# Tuning an antibody Fv against a PTS sugar transporter subunit

The target is PTS sugar transporter subunit IIB from an unclassified Paenibacillus.

Target sequence (residues written without a prefix): MNVSVVCSLGLGTSFLLRLQTEQIFKDHGIPAIIQHIDLMTARSTVSDLYITTINHEFDPLGNKGTVVLIENVLDIDELKGKIDHFLKENNYV

Starting Fv (heavy chain H: and light chain L:, each numbered sequentially): VH: EVQLVESGGVVVQPGGSLRLSCAASGFTFKLYIMSWVRQAPGKGLEWVSLIFPGGSITYYADSVKGRFTISRDNSKNSLYLQMSSLRAEDTALYYCASPKGPIIIRKNYGMDVWGKGTTVTVSS VL: DIQMTQSPSSLSASVGDRVTITCQASQVINKYLNWYQQKPGKAPKLLIYDAKKLQTGVPSRFSGSGSGTDFTFTISSLQPEDIATYYCQQGYDRPLTFGPGTKVDIK

Every structure and binding effect here is a computed prediction, not a measurement.

## 1. H:I57T

H:I57T, in CDR-H2, is predicted to be harmful. The isoleucine rests against E57 and F58 in a target loop, whereas the threonine variant has no reliable modelled pose. Threonine is also branched but is smaller and more polar, so it probably offers F58 too little hydrophobic surface.

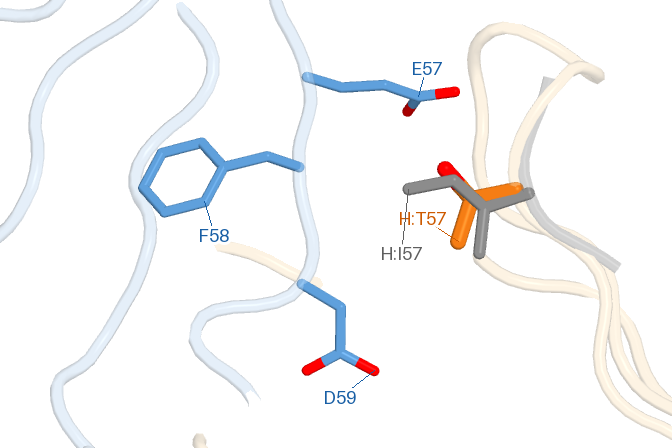
H:I57T beside target E57, F58 and D59, with the old side chain in gray, the new one in orange and target residues in blue. These views use one predicted model apiece and draw its polar contacts as dashes; the text goes by what most predictions agree on, which may be fewer bonds.

## 2. H:I105Q

H:I105Q, in CDR-H3, is predicted to be harmless, though no improvement. The isoleucine forms a backbone-to-backbone hydrogen bond with V67 and lies against V67 and L69 on a target strand. Glutamine only grazes T66, H85 and E89. The contacts don't explain why this loss is tolerated, and we keep the starting design.

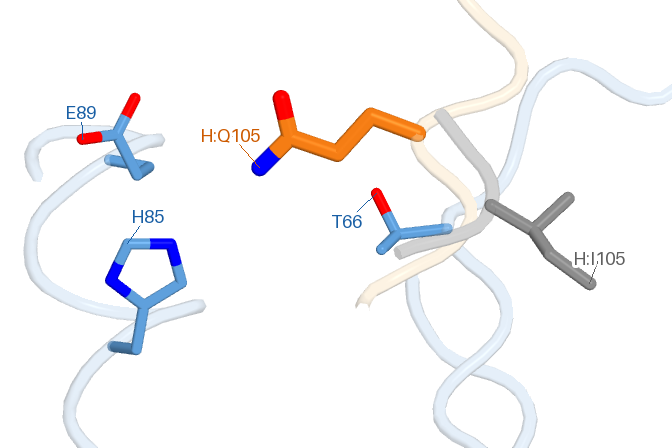
H:I105Q near target T66, H85 and E89, with the old binder overlaid on the new pose.

## 3. H:F52E/H:I105Y

H:F52E/H:I105Y is expected to reduce affinity sharply. The pair replaces the CDR-H2 ring that sits against E57 and D59 and the CDR-H3 isoleucine beside V67 and L69, and no dependable pose emerges. A glutamate next to two acidic target residues plausibly causes repulsion, but the bulky tyrosine may share the blame.

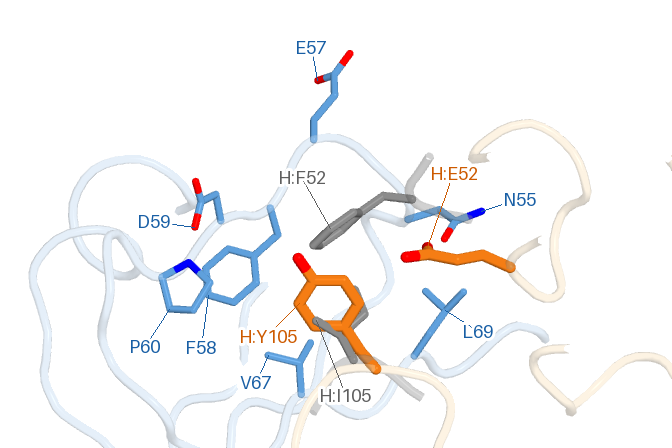
H:F52E/H:I105Y with target E57, D59, V67 and L69.

## 4. H:F52W

H:F52W is predicted to be helpful. Phenylalanine touches E57 and D59, and tryptophan keeps both while also reaching F58 and V67. Its larger ring system seems to span the gap between the target's loop and strand, covering more hydrophobic surface. This variant becomes the working design.

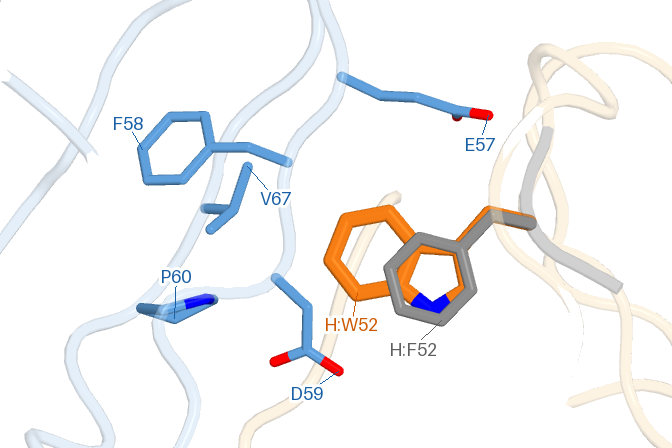
H:F52W among target E57, F58, D59 and V67.

## 5. H:P53A/H:I57E

The CDR-H2 pair H:P53A/H:I57E scores far below the working design. Beforehand, the proline leans on L69 and the isoleucine on E57 and F58; afterwards, the binder cannot be placed with confidence. Alanine may loosen the loop, and glutamate brings negative charge to an acidic patch. Either could be responsible.

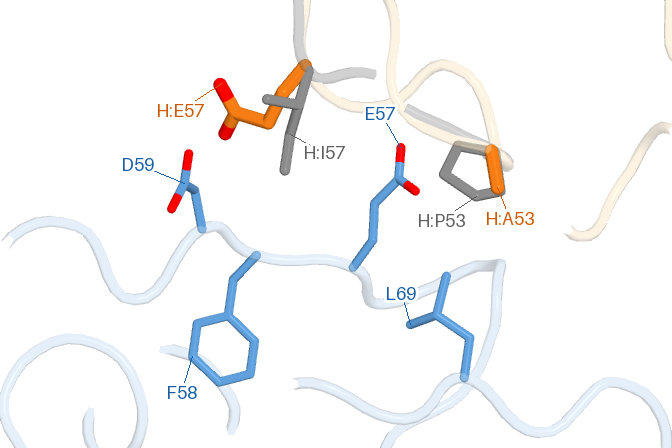
H:P53A/H:I57E overlaid on the earlier pose, near target E57, F58, D59 and L69.

## 6. H:I104Y

H:I104Y, in CDR-H3, is expected to enhance affinity. Where isoleucine touches L69, tyrosine lies against V68 and the helix residues K82 and H85, and hydrogen-bonds to H85. A broad ring with a polar tip appears to suit this partly hydrophobic, partly polar site. H:I57 also picks up a contact with D59, and the substitution joins the working design.

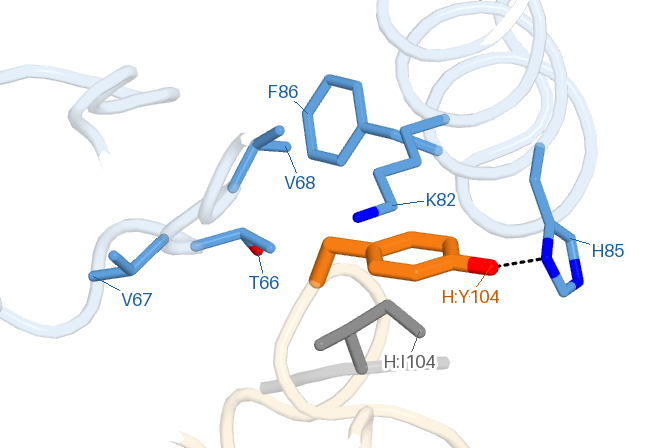
H:I104Y near target V68, K82 and H85, with the old binder overlaid on the new pose.

## 7. H:I57S/H:Y59W

H:I57S/H:Y59W, both in CDR-H2, is predicted to be very harmful. In the working design, H:I57 covers E57, F58 and D59, while H:Y59 hydrogen-bonds to D59. The variant's pose is uncertain. Serine removes most of the nonpolar side chain and tryptophan lacks tyrosine's hydroxyl, so the hold on this loop may suffer twice.

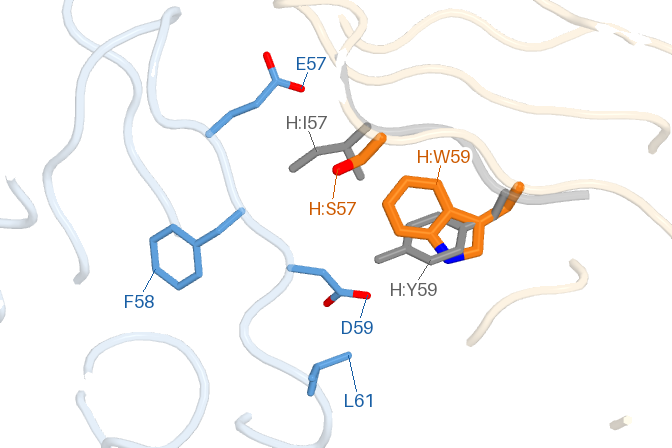
H:I57S/H:Y59W beside target E57, F58 and D59.

## 8. H:P53A/L:Y32R

H:P53A/L:Y32R is expected to reduce affinity greatly. Proline's contact with L69 gives way to an alanine that merely brushes E57 and L69. Position L:32, in CDR-L1, makes no lasting target contact with either side chain. Suspicion falls on the lost proline, as in step 5, but neither step tests it alone.

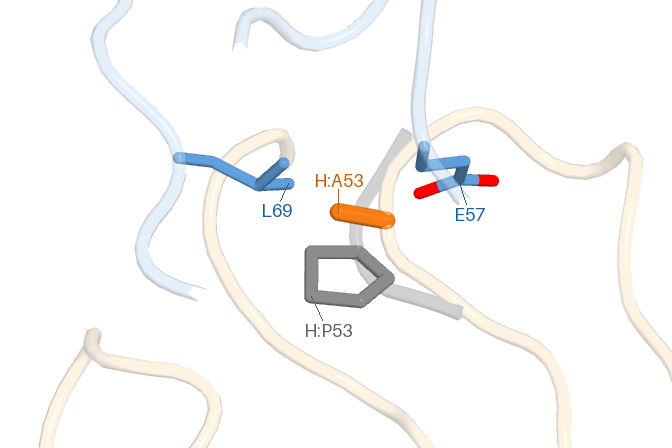
H:P53A with target E57 and L69.

## 9. H:L31D/H:K107R

H:L31D/H:K107R scores far above the working design. In CDR-H1, a leucine that hardly reaches K82 becomes an aspartate that forms a salt bridge with it. In CDR-H3, a lysine skimming K64 and T66 becomes an arginine that bridges to D59 and rests on P60, though close to the positive K64.

Nearby, H:I105 gains a backbone hydrogen bond to N90, and H:R106 a salt bridge with E89. Better charge matching probably drives the gain, but we cannot divide the credit. Both substitutions are carried forward.

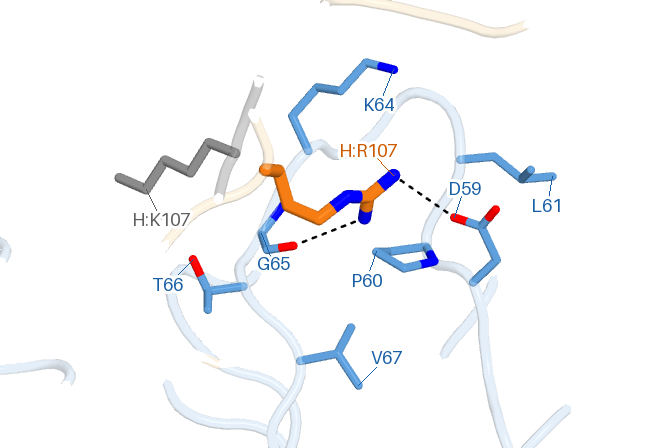
H:K107R near target D59, P60, K64 and T66.

## 10. H:W52Y

H:W52Y is predicted to be severely harmful. The tryptophan spans E57, F58, D59 and V67, but with tyrosine there is no trustworthy pose. Being aromatic is apparently not enough here: the size and shape of tryptophan's fused rings seem to matter.

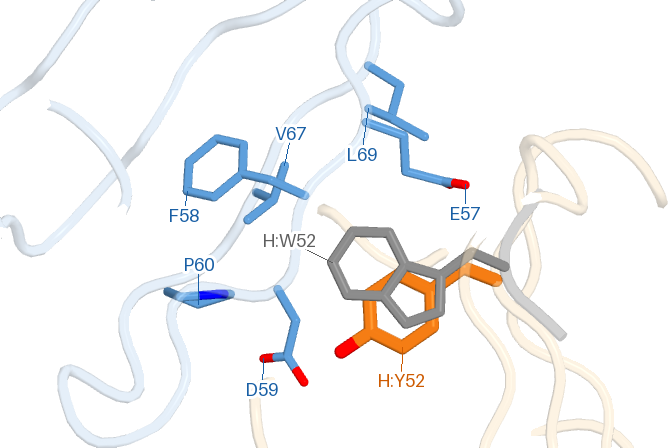
H:W52Y among target E57, F58, D59 and V67.

## 11. H:G54E

H:G54E, in CDR-H2, is expected to reduce affinity. Glutamate preserves glycine's backbone hydrogen bond to E57 and adds contacts with target I54 and E57. However, H:I57 loses its backbone hydrogen bond to E57, and H:I103 comes away from L69. A side chain here may disturb how the loops sit, and this one also puts two acids together.

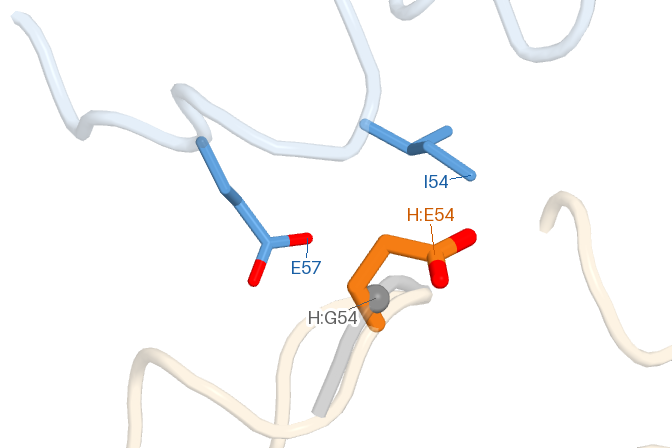
H:G54E next to target I54 and E57.

## 12. H:G54F/H:R107K

H:G54F/H:R107K scores below the working design. Phenylalanine keeps the backbone bond to E57 and settles against target I54, E57 and L69. Lysine touches only K64, giving up arginine's D59 salt bridge and P60 contact. H:I105 loses its bond to N90, and H:I103 again leaves L69. That repeat hints at crowding from H:54 whatever its charge, though the lysine could also account for the drop.

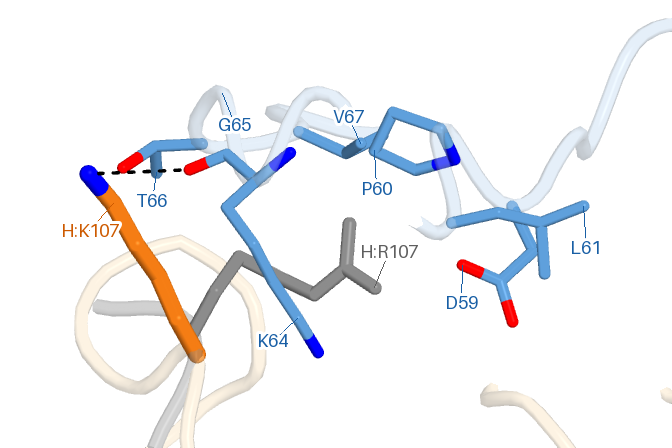
H:R107K near target D59, P60 and K64.

## 13. H:Y109S/L:Y32P

H:Y109S/L:Y32P is predicted to be helpful. The CDR-H3 tyrosine only just reaches D59, and the CDR-L1 tyrosine has no consistent target contact, nor does either replacement. Elsewhere, H:R106 trades its E89 salt bridge for a hydrogen bond to N90, H:P102 leaves H85, and H:R107 sheds its like-charge encounter with K64.

These shifts don't clearly explain the gain, which may come indirectly from reshaping CDR-H3. Both substitutions enter the working design.

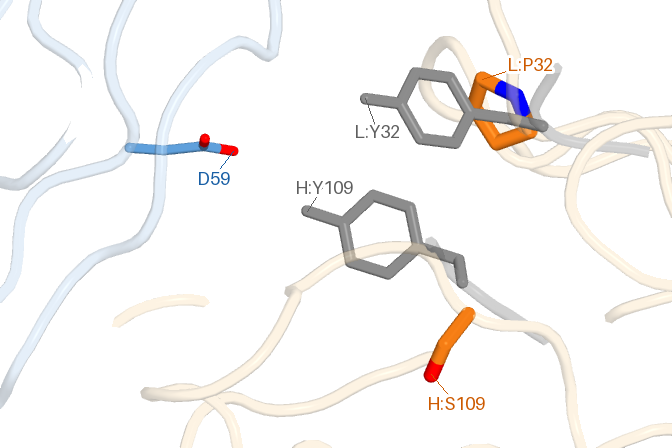
H:Y109S/L:Y32P, with target D59 drawn.

## 14. H:I105G

H:I105G is expected to reduce affinity substantially. By now the isoleucine lies against H85 and E89, with a backbone hydrogen bond to N90. Glycine makes only glancing contact with G65, T66 and V67. Although H:W52 gains L69, H:Y104 loses V68 and K82, and H:G55 loses its bond to E57. Since glutamine was tolerated in the starting design, the need may be for a sizeable side chain that steadies the loop.

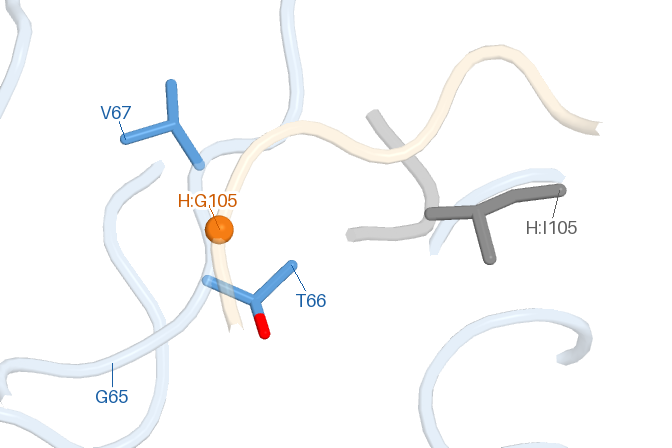
H:I105G near target G65, T66 and V67, with the old binder overlaid on the new pose.

## 15. H:W52F/H:Y104I

H:W52F/H:Y104I, which restores two starting residues, scores far below the working design. Phenylalanine keeps E57 and D59 but misses F58 and V67. Isoleucine touches L69 and K82 in place of tyrosine's V68, K82 and H85. CDR-H3 also shifts: H:P102 and H:I103 meet H85, while H:I105 leaves the helix for P60. The result agrees with the separate gains in steps 4 and 6.

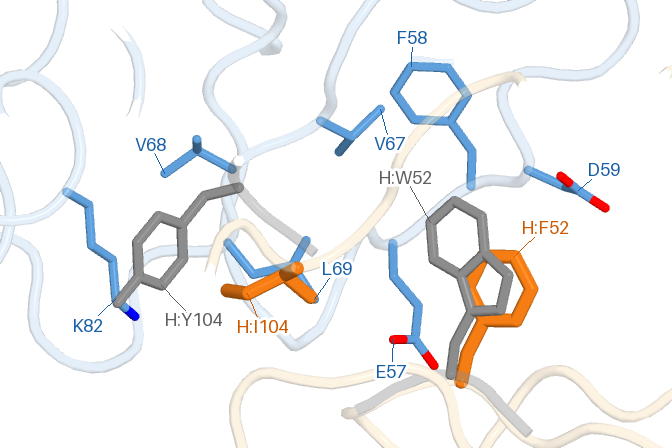
H:W52F/H:Y104I with target E57, F58, D59, V67, V68, L69 and K82.

## 16. H:W52F/H:Y104F

H:W52F/H:Y104F is predicted to be strongly harmful. H:52 again loses F58 and V67, whereas phenylalanine at H:104 matches tyrosine's contacts with V68, K82 and H85. H:R106 loses its bond to N90, and H:R107 its bridge to D59. The missing tryptophan is the likelier cause, but a role for tyrosine's hydroxyl cannot be excluded.

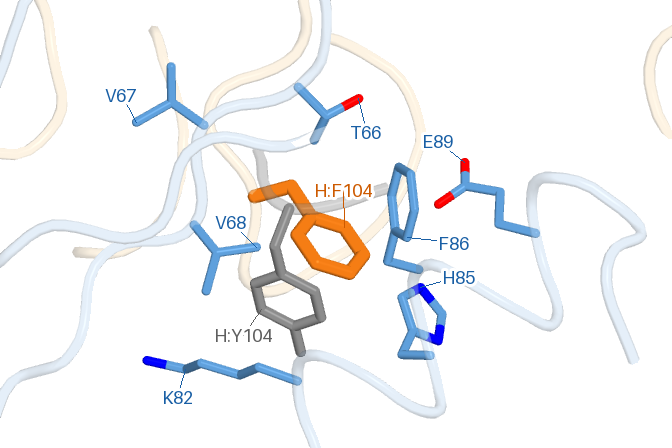
H:Y104F beside target V68, K82 and H85.

## 17. H:W52H/H:I57L

H:W52H/H:I57L is expected to reduce affinity steeply. Both original residues cover E57, F58 and D59, with the tryptophan also reaching V67 and the isoleucine's backbone bonding to E57. The variant yields no convincing pose. Histidine's small, polar ring probably leaves the site underfilled, so we learn little about leucine itself.

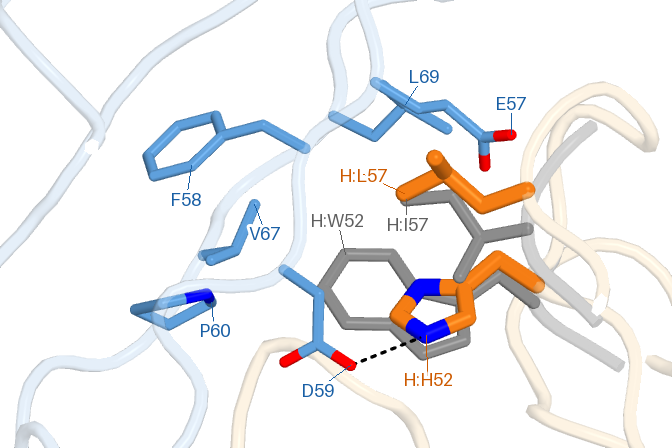
H:W52H/H:I57L with target E57, F58, D59 and V67.

## 18. H:S56V/H:I103G

H:S56V/H:I103G scores far below the working design. In CDR-H2, serine hydrogen-bonds to E57 through both backbone and hydroxyl, and in CDR-H3, isoleucine sits against L69. Neither replacement stays in contact with the target. H:Y104 also loses V68, and H:I105 loses E89 and N90. Removing a polar anchor and a hydrophobic one together probably loosens both loops.

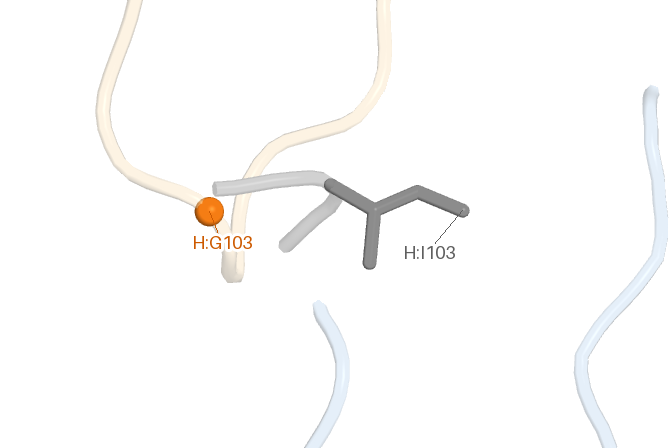
H:I103G with the old binder overlaid on the new pose and no target residue close enough to draw.

## The final design

The best design is the one from step 13, carrying H:L31D/H:F52W/H:I104Y/H:K107R/H:Y109S/L:Y32P. It scores far above the start, and its interface is modelled with confidence.

Final sequences: VH: EVQLVESGGVVVQPGGSLRLSCAASGFTFKDYIMSWVRQAPGKGLEWVSLIWPGGSITYYADSVKGRFTISRDNSKNSLYLQMSSLRAEDTALYYCASPKGPIYIRRNSGMDVWGKGTTVTVSS VL: DIQMTQSPSSLSASVGDRVTITCQASQVINKPLNWYQQKPGKAPKLLIYDAKKLQTGVPSRFSGSGSGTDFTFTISSLQPEDIATYYCQQGYDRPLTFGPGTKVDIK

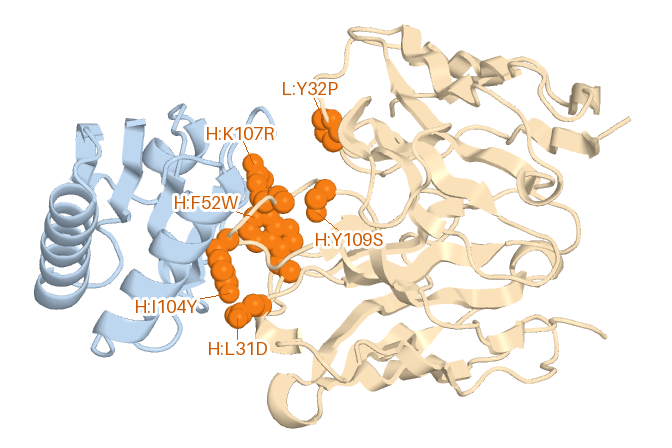
The final complex, with the target in pale blue, the binder in pale orange and side chains that differ from the start as orange spheres.

## What this target wants

At the target's E57–F58–D59 loop, the predictions favor hydrophobic cover surrounded by hydrogen bonds. Tryptophan is the clearest preference, at H:52, alongside isoleucine at H:57 and probably proline at H:53. The backbone from H:G54 to H:I57 and the H:S56 hydroxyl hold E57, while H:Y59 bonds to D59.

Along the strand and helix, they favor substantial CDR-H3 side chains: H:I103 against L69, H:Y104 across V68, K82 and H85, and H:I105 against H85 and E89, with H:R106 bonding to N90.

Around these patches, the favored design pairs opposite charges: H:K30 with E71, H:D31 with K82, and both H:R107 and L:R94 with D59. H:S109 and L:P32 are predicted to help as a pair, without steady target contacts of their own.

The predictions argue against smaller rings at H:52, small polar residues at H:57, large side chains at H:54 and glycine at H:105. Every variant that adds an acid to CDR-H2, near E57 and D59, also scores lower, although only H:G54E tests this alone.